# Shaping a nanobody against thioredoxin

The nanobody covers a patch of Lachnospiraceae thioredoxin where helices and short loops meet an exposed beta strand. This surface mixes nonpolar side chains with polar groups and accessible backbone. All structures and binding outcomes here are computed, with none measured experimentally.

Target sequence: MKKRITDADYQEEVLNCPLPVLVEFFASWCPKCAMMEHTLDEIAAGHEDRLHVVQIEIEESPSLASAFDIQTVPTFVLFQNGTPIAAAAGMLSKGTLLEMLSIL

Starting nanobody: QVQLQESGGGLVQAGGSLRLSCAASGNIFNSIQIGWYRQAPGKEREFVAGILRGGYPVYADSVKGRFTISRDNAKNTVYLQMNSLKPEDTAVYYCAVALPEGPSGIRIKTYWGQGTQVTVSS

Folding the sequences together gives this model.
């Protein structure tokens, strides 16, 4: 399921998650981020047992946003085995997200 | 190309301490995340401790207050100080460095060390 987290949850929800994790860095003021919500819900529903989907608001978690050098929202980072393995900035189609996930 | 070499593992009695080192042979200044992970026999590898870009430390709940991660940029080395060790800490410990790769850093490559054994006896 899709879950909104902060930097306080990062180690548990992302780094020590037994599943791969798709992270969206977003901002509450971002229309393109709002437009991504349906696509992310579809991705999460289609991968329920195989992928953890989390969202991190960049102003609530500025240390994480800075660490990943977030210059554009939304930005997606894919984690596997507690390490980041891919990132893509900007609004992405479902097809592009699925292609990113295929590297798992 | 980055190569990582862990050292400092060994056998220690419960309650004891060890300091692990991870020396890098290549430039890791641009790392997104540097971390220590561990794997006990028959278990999945788990995150232990990490440093994000900017020096932000992150710890697994199971090691908070007992382990301390640090880095020495001049030596291109990351350390894990492990205190108050328990038999449950017995595992092979790996360091890993995640670096941006390719044009504009869209891809990220994680380099792994070979691992160092830590055995904590009661």
């Amino acid at each position: 399921m899709k879950k909104r987290i902060t930097d306080a949850d990062y180690q548990e929800e992302v780094l020590n998650c037994p599943l791969p994790v798709l992270v969206e860095f977003f901002a509450s003021w971002c229309p393109k981020c709002a437009m991504m919500e349906h696509t992310l819900d579809e991705i999460a529903a289609g991968h329920e047992d195989r992928l953890h989907v989390v969202q991190i608001e960049i102003e609530e978690s500025p240390s994480l946003a800075s660490a990943f050098d977030i210059q554009t929202v939304p930005t997606f980072v894919l984690f596997q085995n507690g390490t980041p393995i891919a990132a893509a900035a900007g609004m992405l189609s479902k097809g592009t997200l699925l292609e990113m996930l295929s590297i798992l | 190309q980055v190569q990582l070499q862990e050292s400092g593992g060994g056998l220690v009695q419960a309650g004891g301490s060890l300091r692990l080192s991870c020396a890098a042979s290549g430039n890791i200044f641009n790392s997104i995340q540097i971390g220590w992970y561990r794997q006990a026999p028959g278990k999945e590898r788990e995150f232990v401790a990490g440093i994000l870009r900017g020096g932000y430390p992150v710890y697994a709940d199971s090691v908070k207050g007992r382990f301390t991660i640090s880095r020495d940029n001049a030596k291109n080395t990351v350390y894990l100080q492990m205190n108050s060790l328990k038999p449950e800490d017995t595992a092979v410990y790996y360091c890993a460095v995640a670096l941006p790769e390719g044009p504009s850093g869209i891809r990220i490559k994680t380099y792994w060390g070979q691992g160092t054994q830590v055995t904590v006896s009661s």

Residues are numbered sequentially along each chain, without an antibody numbering scheme, and CDR1 to CDR3 are the nanobody's binding loops. Each variant is made from the running best and compared with it. Its changes carry forward only if it ranks better.

## Variant 1

What does G54->R / I106->H do to the starting nanobody?

Predicted binding is improved, making this the running best. In CDR2, glycine had no steady contact, whereas arginine hydrogen-bonds to the backbone of target S66 and forms a salt bridge with target D69, as binder R53 now does too. In CDR3, histidine keeps the backbone bond to target A87. The new polar contacts probably help, though neither change is tested alone.

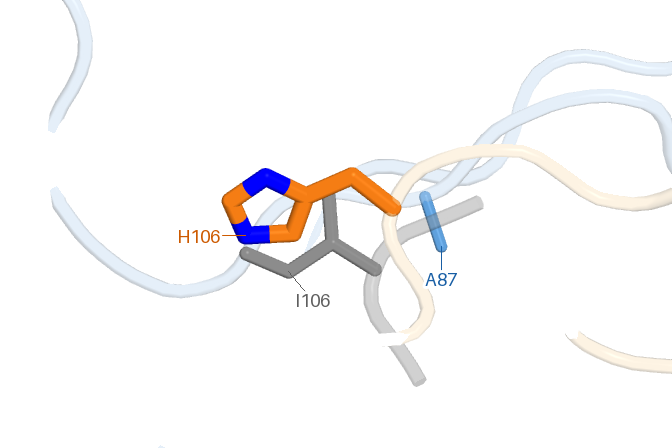
I106->H is shown beside target A87, with the old side chain gray, the new one orange and the target blue. In every panel, a dashed line is a polar contact in that particular model; the text follows the consensus of the predictions, so the two can differ.

## Variant 2

How does V58->I / T110->A fare?

It ranks far worse. In CDR2, valine touched target Y10, Q11 and L15, but isoleucine retains only Y10. In CDR3, alanine lacks the hydroxyl that bonded to target T83. Binder R53 also loses its salt bridge, so several losses may contribute.

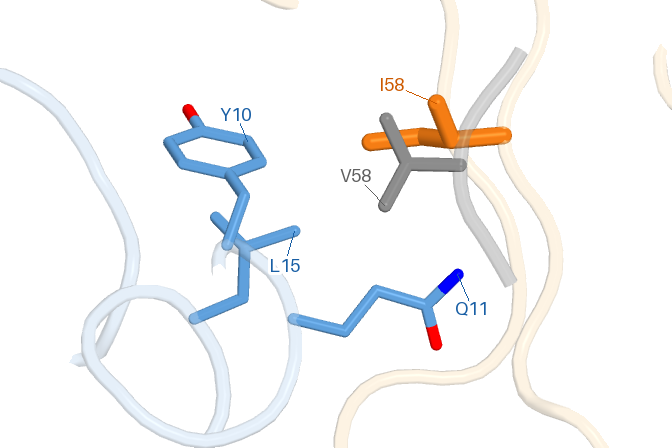
V58->I is shown with target Y10, Q11 and L15.

## Variant 3

Where does R54->I / I108->M rank?

It scores below the running best. Isoleucine cannot make arginine's bonds to target S66 and D69, a likely cost. In CDR3, methionine preserves the backbone bond to target I85 but gives up contact with target A86.

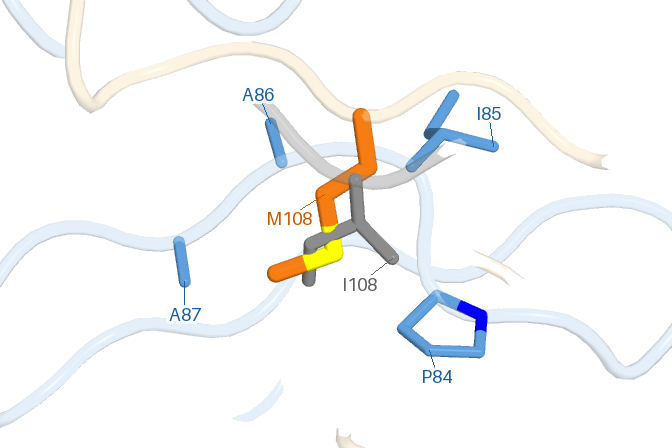
I108->M appears alongside target P84 through A87.

## Variant 4

What follows from R53->K / G55->D in CDR2?

This variant ranks better and becomes the running best. Lysine still rests against target A67 but lacks arginine's salt bridge to target D69, while binder position 55 has no steady contact before or after. Binder D61 gains contacts with target E12, but nothing clearly explains the improvement.

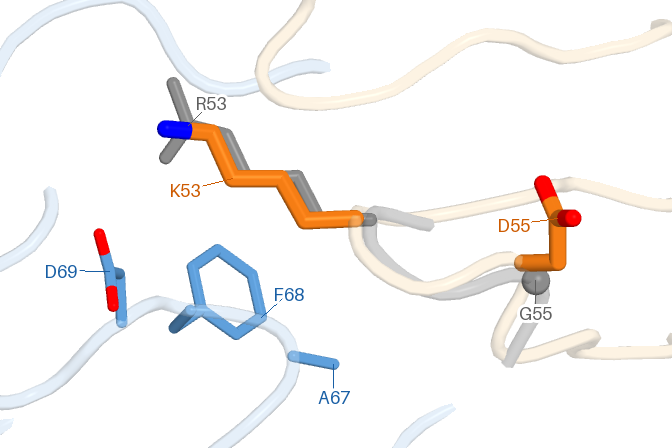
R53->K / G55->D is shown with target A67, F68 and D69.

## Variant 5

How does A98->I / I108->L in CDR3 affect predicted binding?

It is greatly reduced. Leucine keeps the old contacts at 108, and isoleucine at 98 reaches target T83 as well as P84. However, binder Q33 loses its hold on target Y10, G82 and P84, suggesting that the branched side chain at 98 disturbs it.

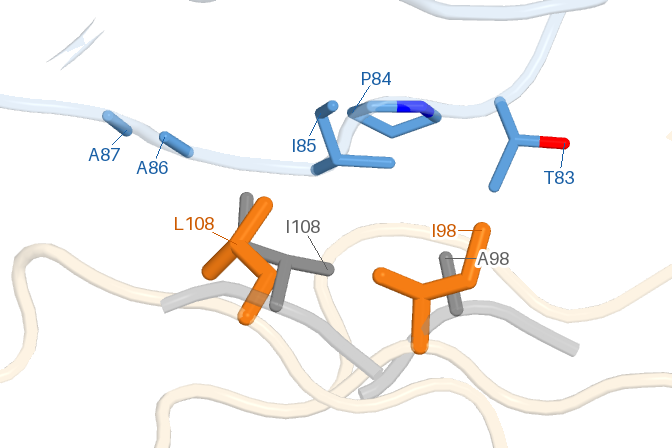
A98->I / I108->L appears alongside target T83 through A87.

## Variant 6

What happens with I32->S / Y56->K?

The variant scores far below the running best, and the nanobody adopts a different pose. Isoleucine in CDR1 lay against target F68, and tyrosine in CDR2 covered target S63, L64 and A67. Serine now meets target P84 and I85, and lysine meets target S102 and I103. The original nonpolar contacts may have anchored the pose.

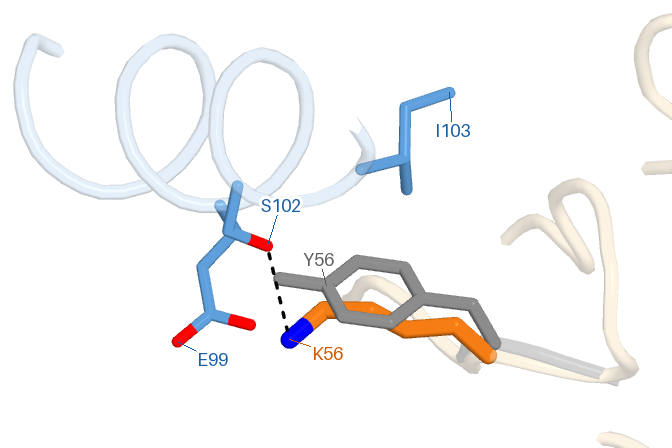
Y56->K is shown with target E99, S102 and I103, with the old binder laid onto the new pose.

## Variant 7

How does R54->P / Y59->A compare?

Predicted binding is sharply reduced. Proline forfeits arginine's bonds to target S66 and D69 and may constrain CDR2. Binder position 59 only grazes target Q11 either way, though losing its ring could affect the nanobody's own structure.

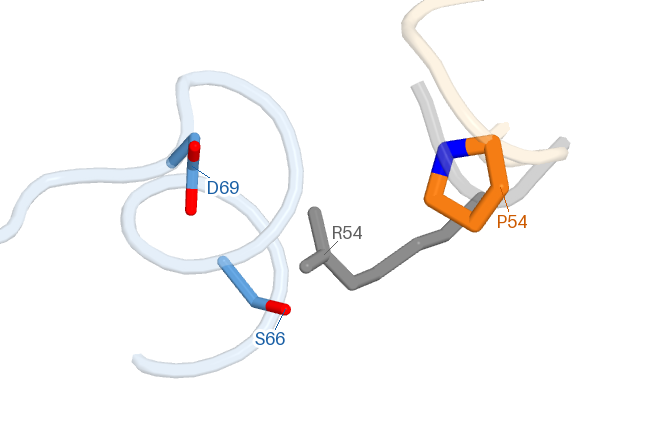
R54->P is shown with target S66 and D69.

## Variant 8

What is the effect of V58->G / G102->P?

It scores above the running best and replaces it. Glycine gives up valine's close fit against target Y10, Q11 and L15, and binder position 102 has no steady contact either way. Binder Y37 switches its hydrogen bond from target G82 to T83, and binder K53 gains a backbone bond to target A67. Glycine may let CDR2 settle, or proline may stiffen CDR3, but their effects cannot be separated.

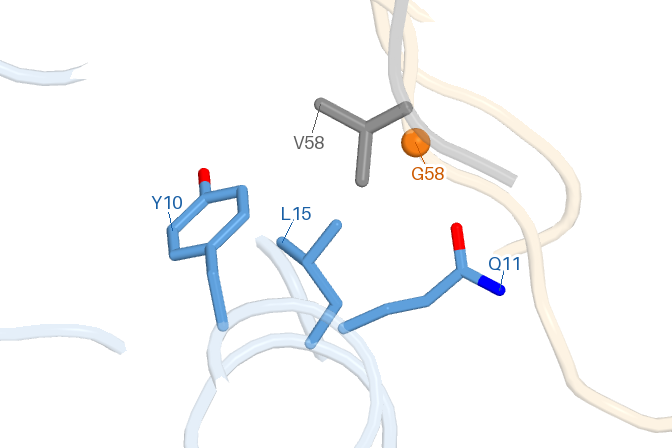
V58->G appears beside target Y10, Q11 and L15.

## Variant 9

How does CDR2 respond to L52->I / R54->L?

The design ranks worse. Isoleucine adds target Y10 to the existing contacts with A67 and F68, but leucine at 54 loses arginine's hydrogen bonds to target S66. Binder I32 and K53 also lose contacts, and together these losses seem to outweigh the gain.

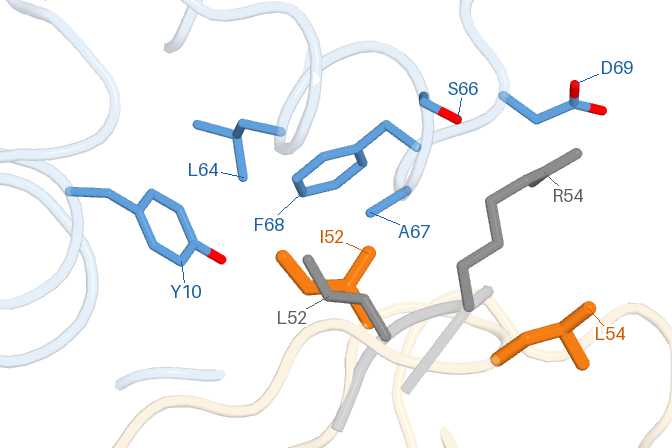
L52->I / R54->L is shown with target Y10, L64 and S66 through D69.

## Variant 10

What comes of K53->Y / T110->L?

Predicted binding is reduced. In the running best, binder K53 now forms a salt bridge with target D69, which uncharged tyrosine merely touches. Leucine meets target T83 more closely than threonine did, but binder A98 parts from target P84. The lost charge pair is a plausible cause.

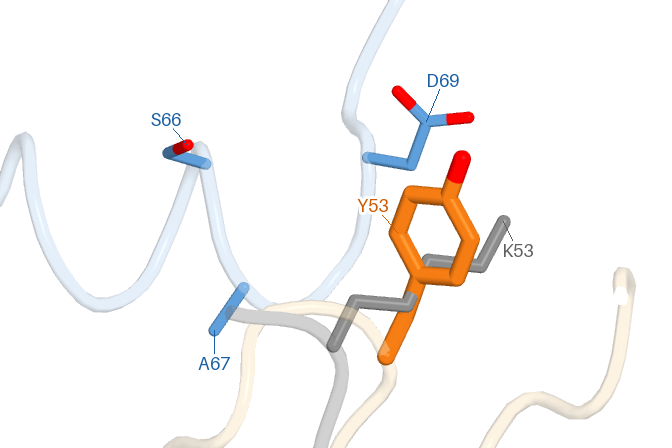
K53->Y appears beside target S66, A67 and D69.

## Variant 11

Where does Q33->Y / R107->V land?

It ranks far worse. Tyrosine keeps glutamine's contacts with target G82 and P84 and adds T83, yet its bulk may explain why binder I32 and A98 both leave target P84. In CDR3, the shorter valine loses arginine's contact with target I103. Either change could be responsible.

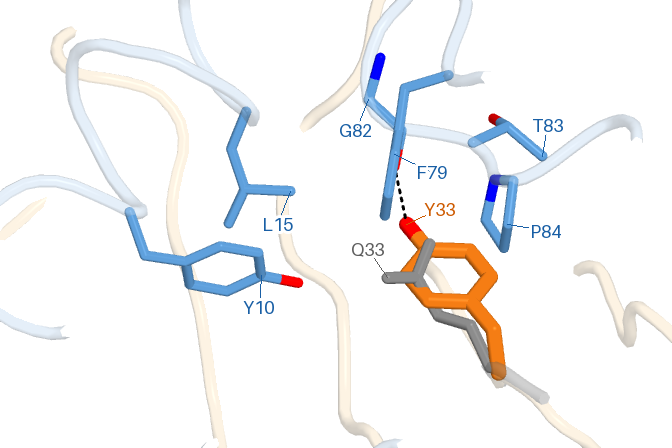
Q33->Y is shown with target Y10, L15, F79 and G82 through P84.

## Variant 12

How does K53->D / Y59->Q fare?

It scores below the running best. Aspartate loses lysine's backbone bond to target A67 and its salt bridge with target D69, whose negative charge probably repels it. Glutamine retains the hydrogen bonds to target Q11 and N16, which use the binder's backbone.

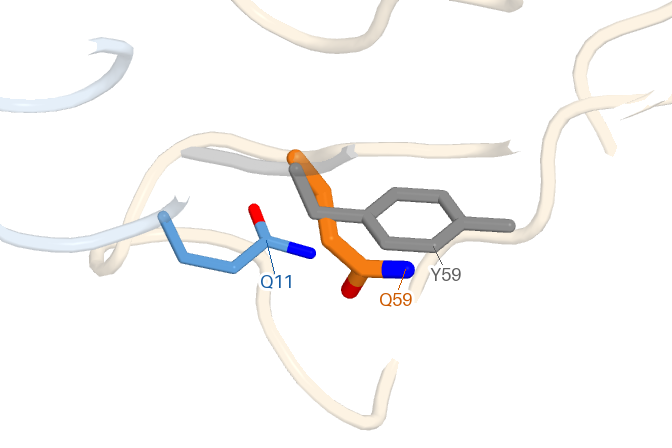
Y59->Q appears beside target Q11.

## Variant 13

What does L52->M / G58->S do?

Predicted binding is reduced. Methionine touches target A67 and F68 as leucine did, and serine, like glycine, only brushes the target. Nearby framework contacts rearrange and binder K53 loses its backbone bond to target A67, so the cost may be indirect.

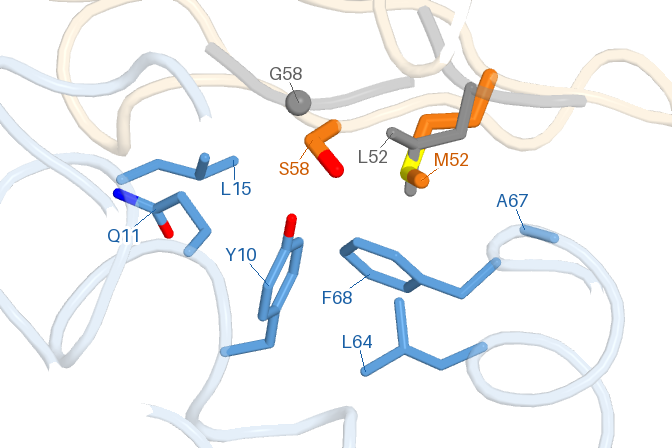
L52->M / G58->S is shown with target Y10, Q11, L15, L64, A67 and F68.

## Variant 14

How does CDR3 respond to A98->W / I108->Y?

This pair ranks worse. Tryptophan contacts only target P84, just as alanine did. Tyrosine keeps the backbone bond to target I85 but trades contact with target P84 for A87. The large rings may fit this strand less well.

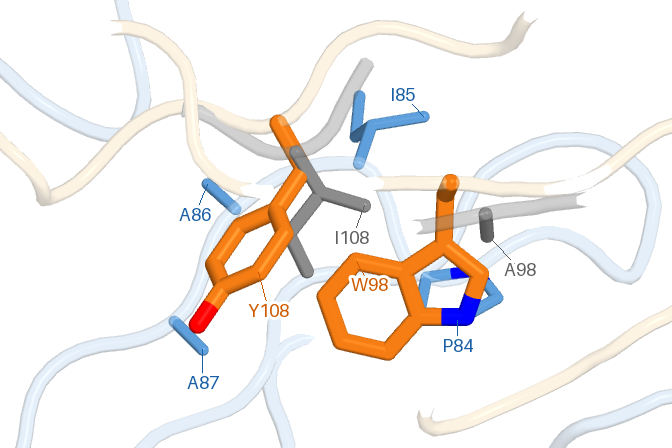
A98->W / I108->Y appears alongside target P84 through A87.

## Variant 15

What about R54->V / I108->Y?

The variant scores below the running best. Tyrosine again shifts from target P84 to A87, while valine exchanges arginine's hydrogen bonds to target S66 for nonpolar contact with target A67. Both exchanges could contribute.

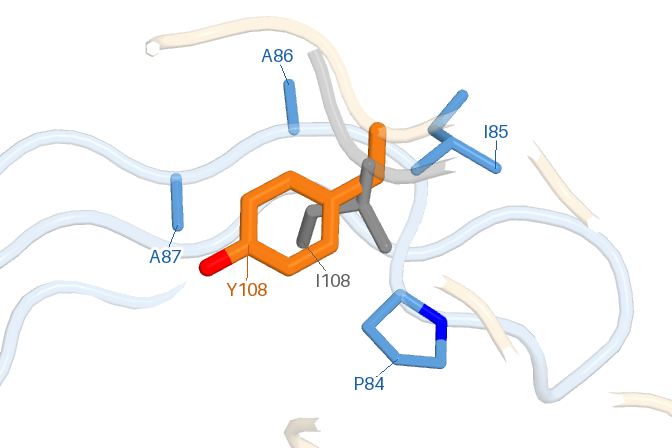
I108->Y is shown with target P84 through A87.

## Variant 16

Where does L52->M / G58->N rank?

It ranks worse. Methionine again preserves leucine's contacts, and asparagine reaches target Y10 and L15 more fully than glycine did. Binder Q33 loses contact with target P84, and the framework shifts as in variant 13. Since both variants contain methionine, position 58 cannot take the blame alone.

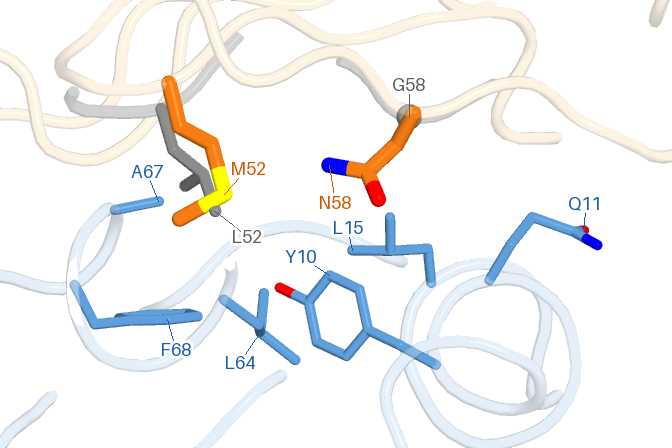
L52->M / G58->N appears with target Y10, Q11, L15, L64, A67 and F68.

## Variant 17

What is the effect of H106->F / T110->V?

Predicted binding is essentially unchanged, so the running best stays. Phenylalanine keeps histidine's backbone bond to target A87 and contact with target M100, while swapping target A88 for E99 and I103. Valine sits closer against target T83 than threonine did. These changes may be tolerated, or their effects may cancel.

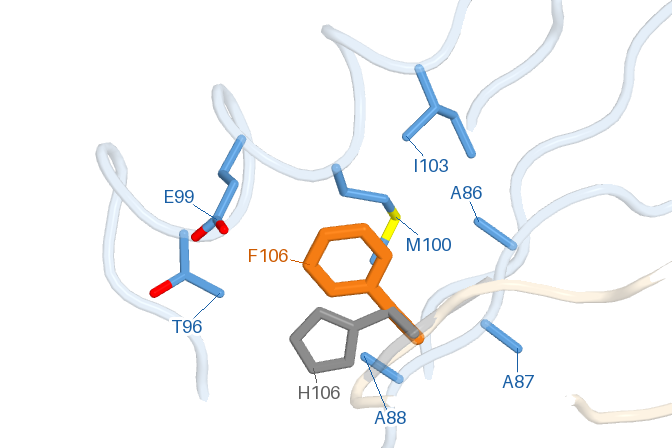
H106->F is shown with target A86 through A88, T96, E99, M100 and I103.

## The overall best

Variant 8 is the overall best and ranks far better than the start, with a confidently predicted interface. It carries R53->K / G54->R / G55->D / V58->G / G102->P / I106->H.

Final sequence: QVQLQESGGGLVQAGGSLRLSCAASGNIFNSIQIGWYRQAPGKEREFVAGILKRDYPGYADSVKGRFTISRDNAKNTVYLQMNSLKPEDTAVYYCAVALPEPPSGHRIKTYWGQGTQVTVSS

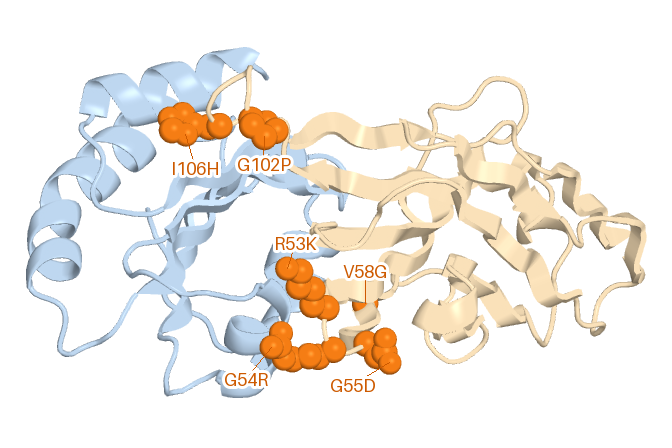
The whole final complex shows the target in pale blue, the binder in pale orange and the side chains that differ from the start as orange spheres.

## What this target wants from a binder

Because changes came in pairs, preferences at single positions are inferences. The predictions favor positively charged side chains at binder positions 53 and 54, facing target S66 and D69. Every variant that removed either charge ranked worse. Beside them, the predictions favor nonpolar or aromatic side chains, with binder I32, L52 and Y56 covering the helix around target A67 and F68.

Along the target's strand, binder I108 and H106 pair their backbones with target I85 and A87. Here the predictions favor isoleucine at 108, a small residue at 98 and hydrogen-bonding glutamine at 33, all touching target P84. Binder position 106 appears more permissive. Framework residues Y37 and F47 extend the interface, and glycine at binder position 58 is compatible with the best fit.

The predictions argue against acid at binder position 53, short polar or charged replacements at 32 and 56 together, and extra bulk around target P84, where a larger side chain can gain a contact while its neighbors lose theirs.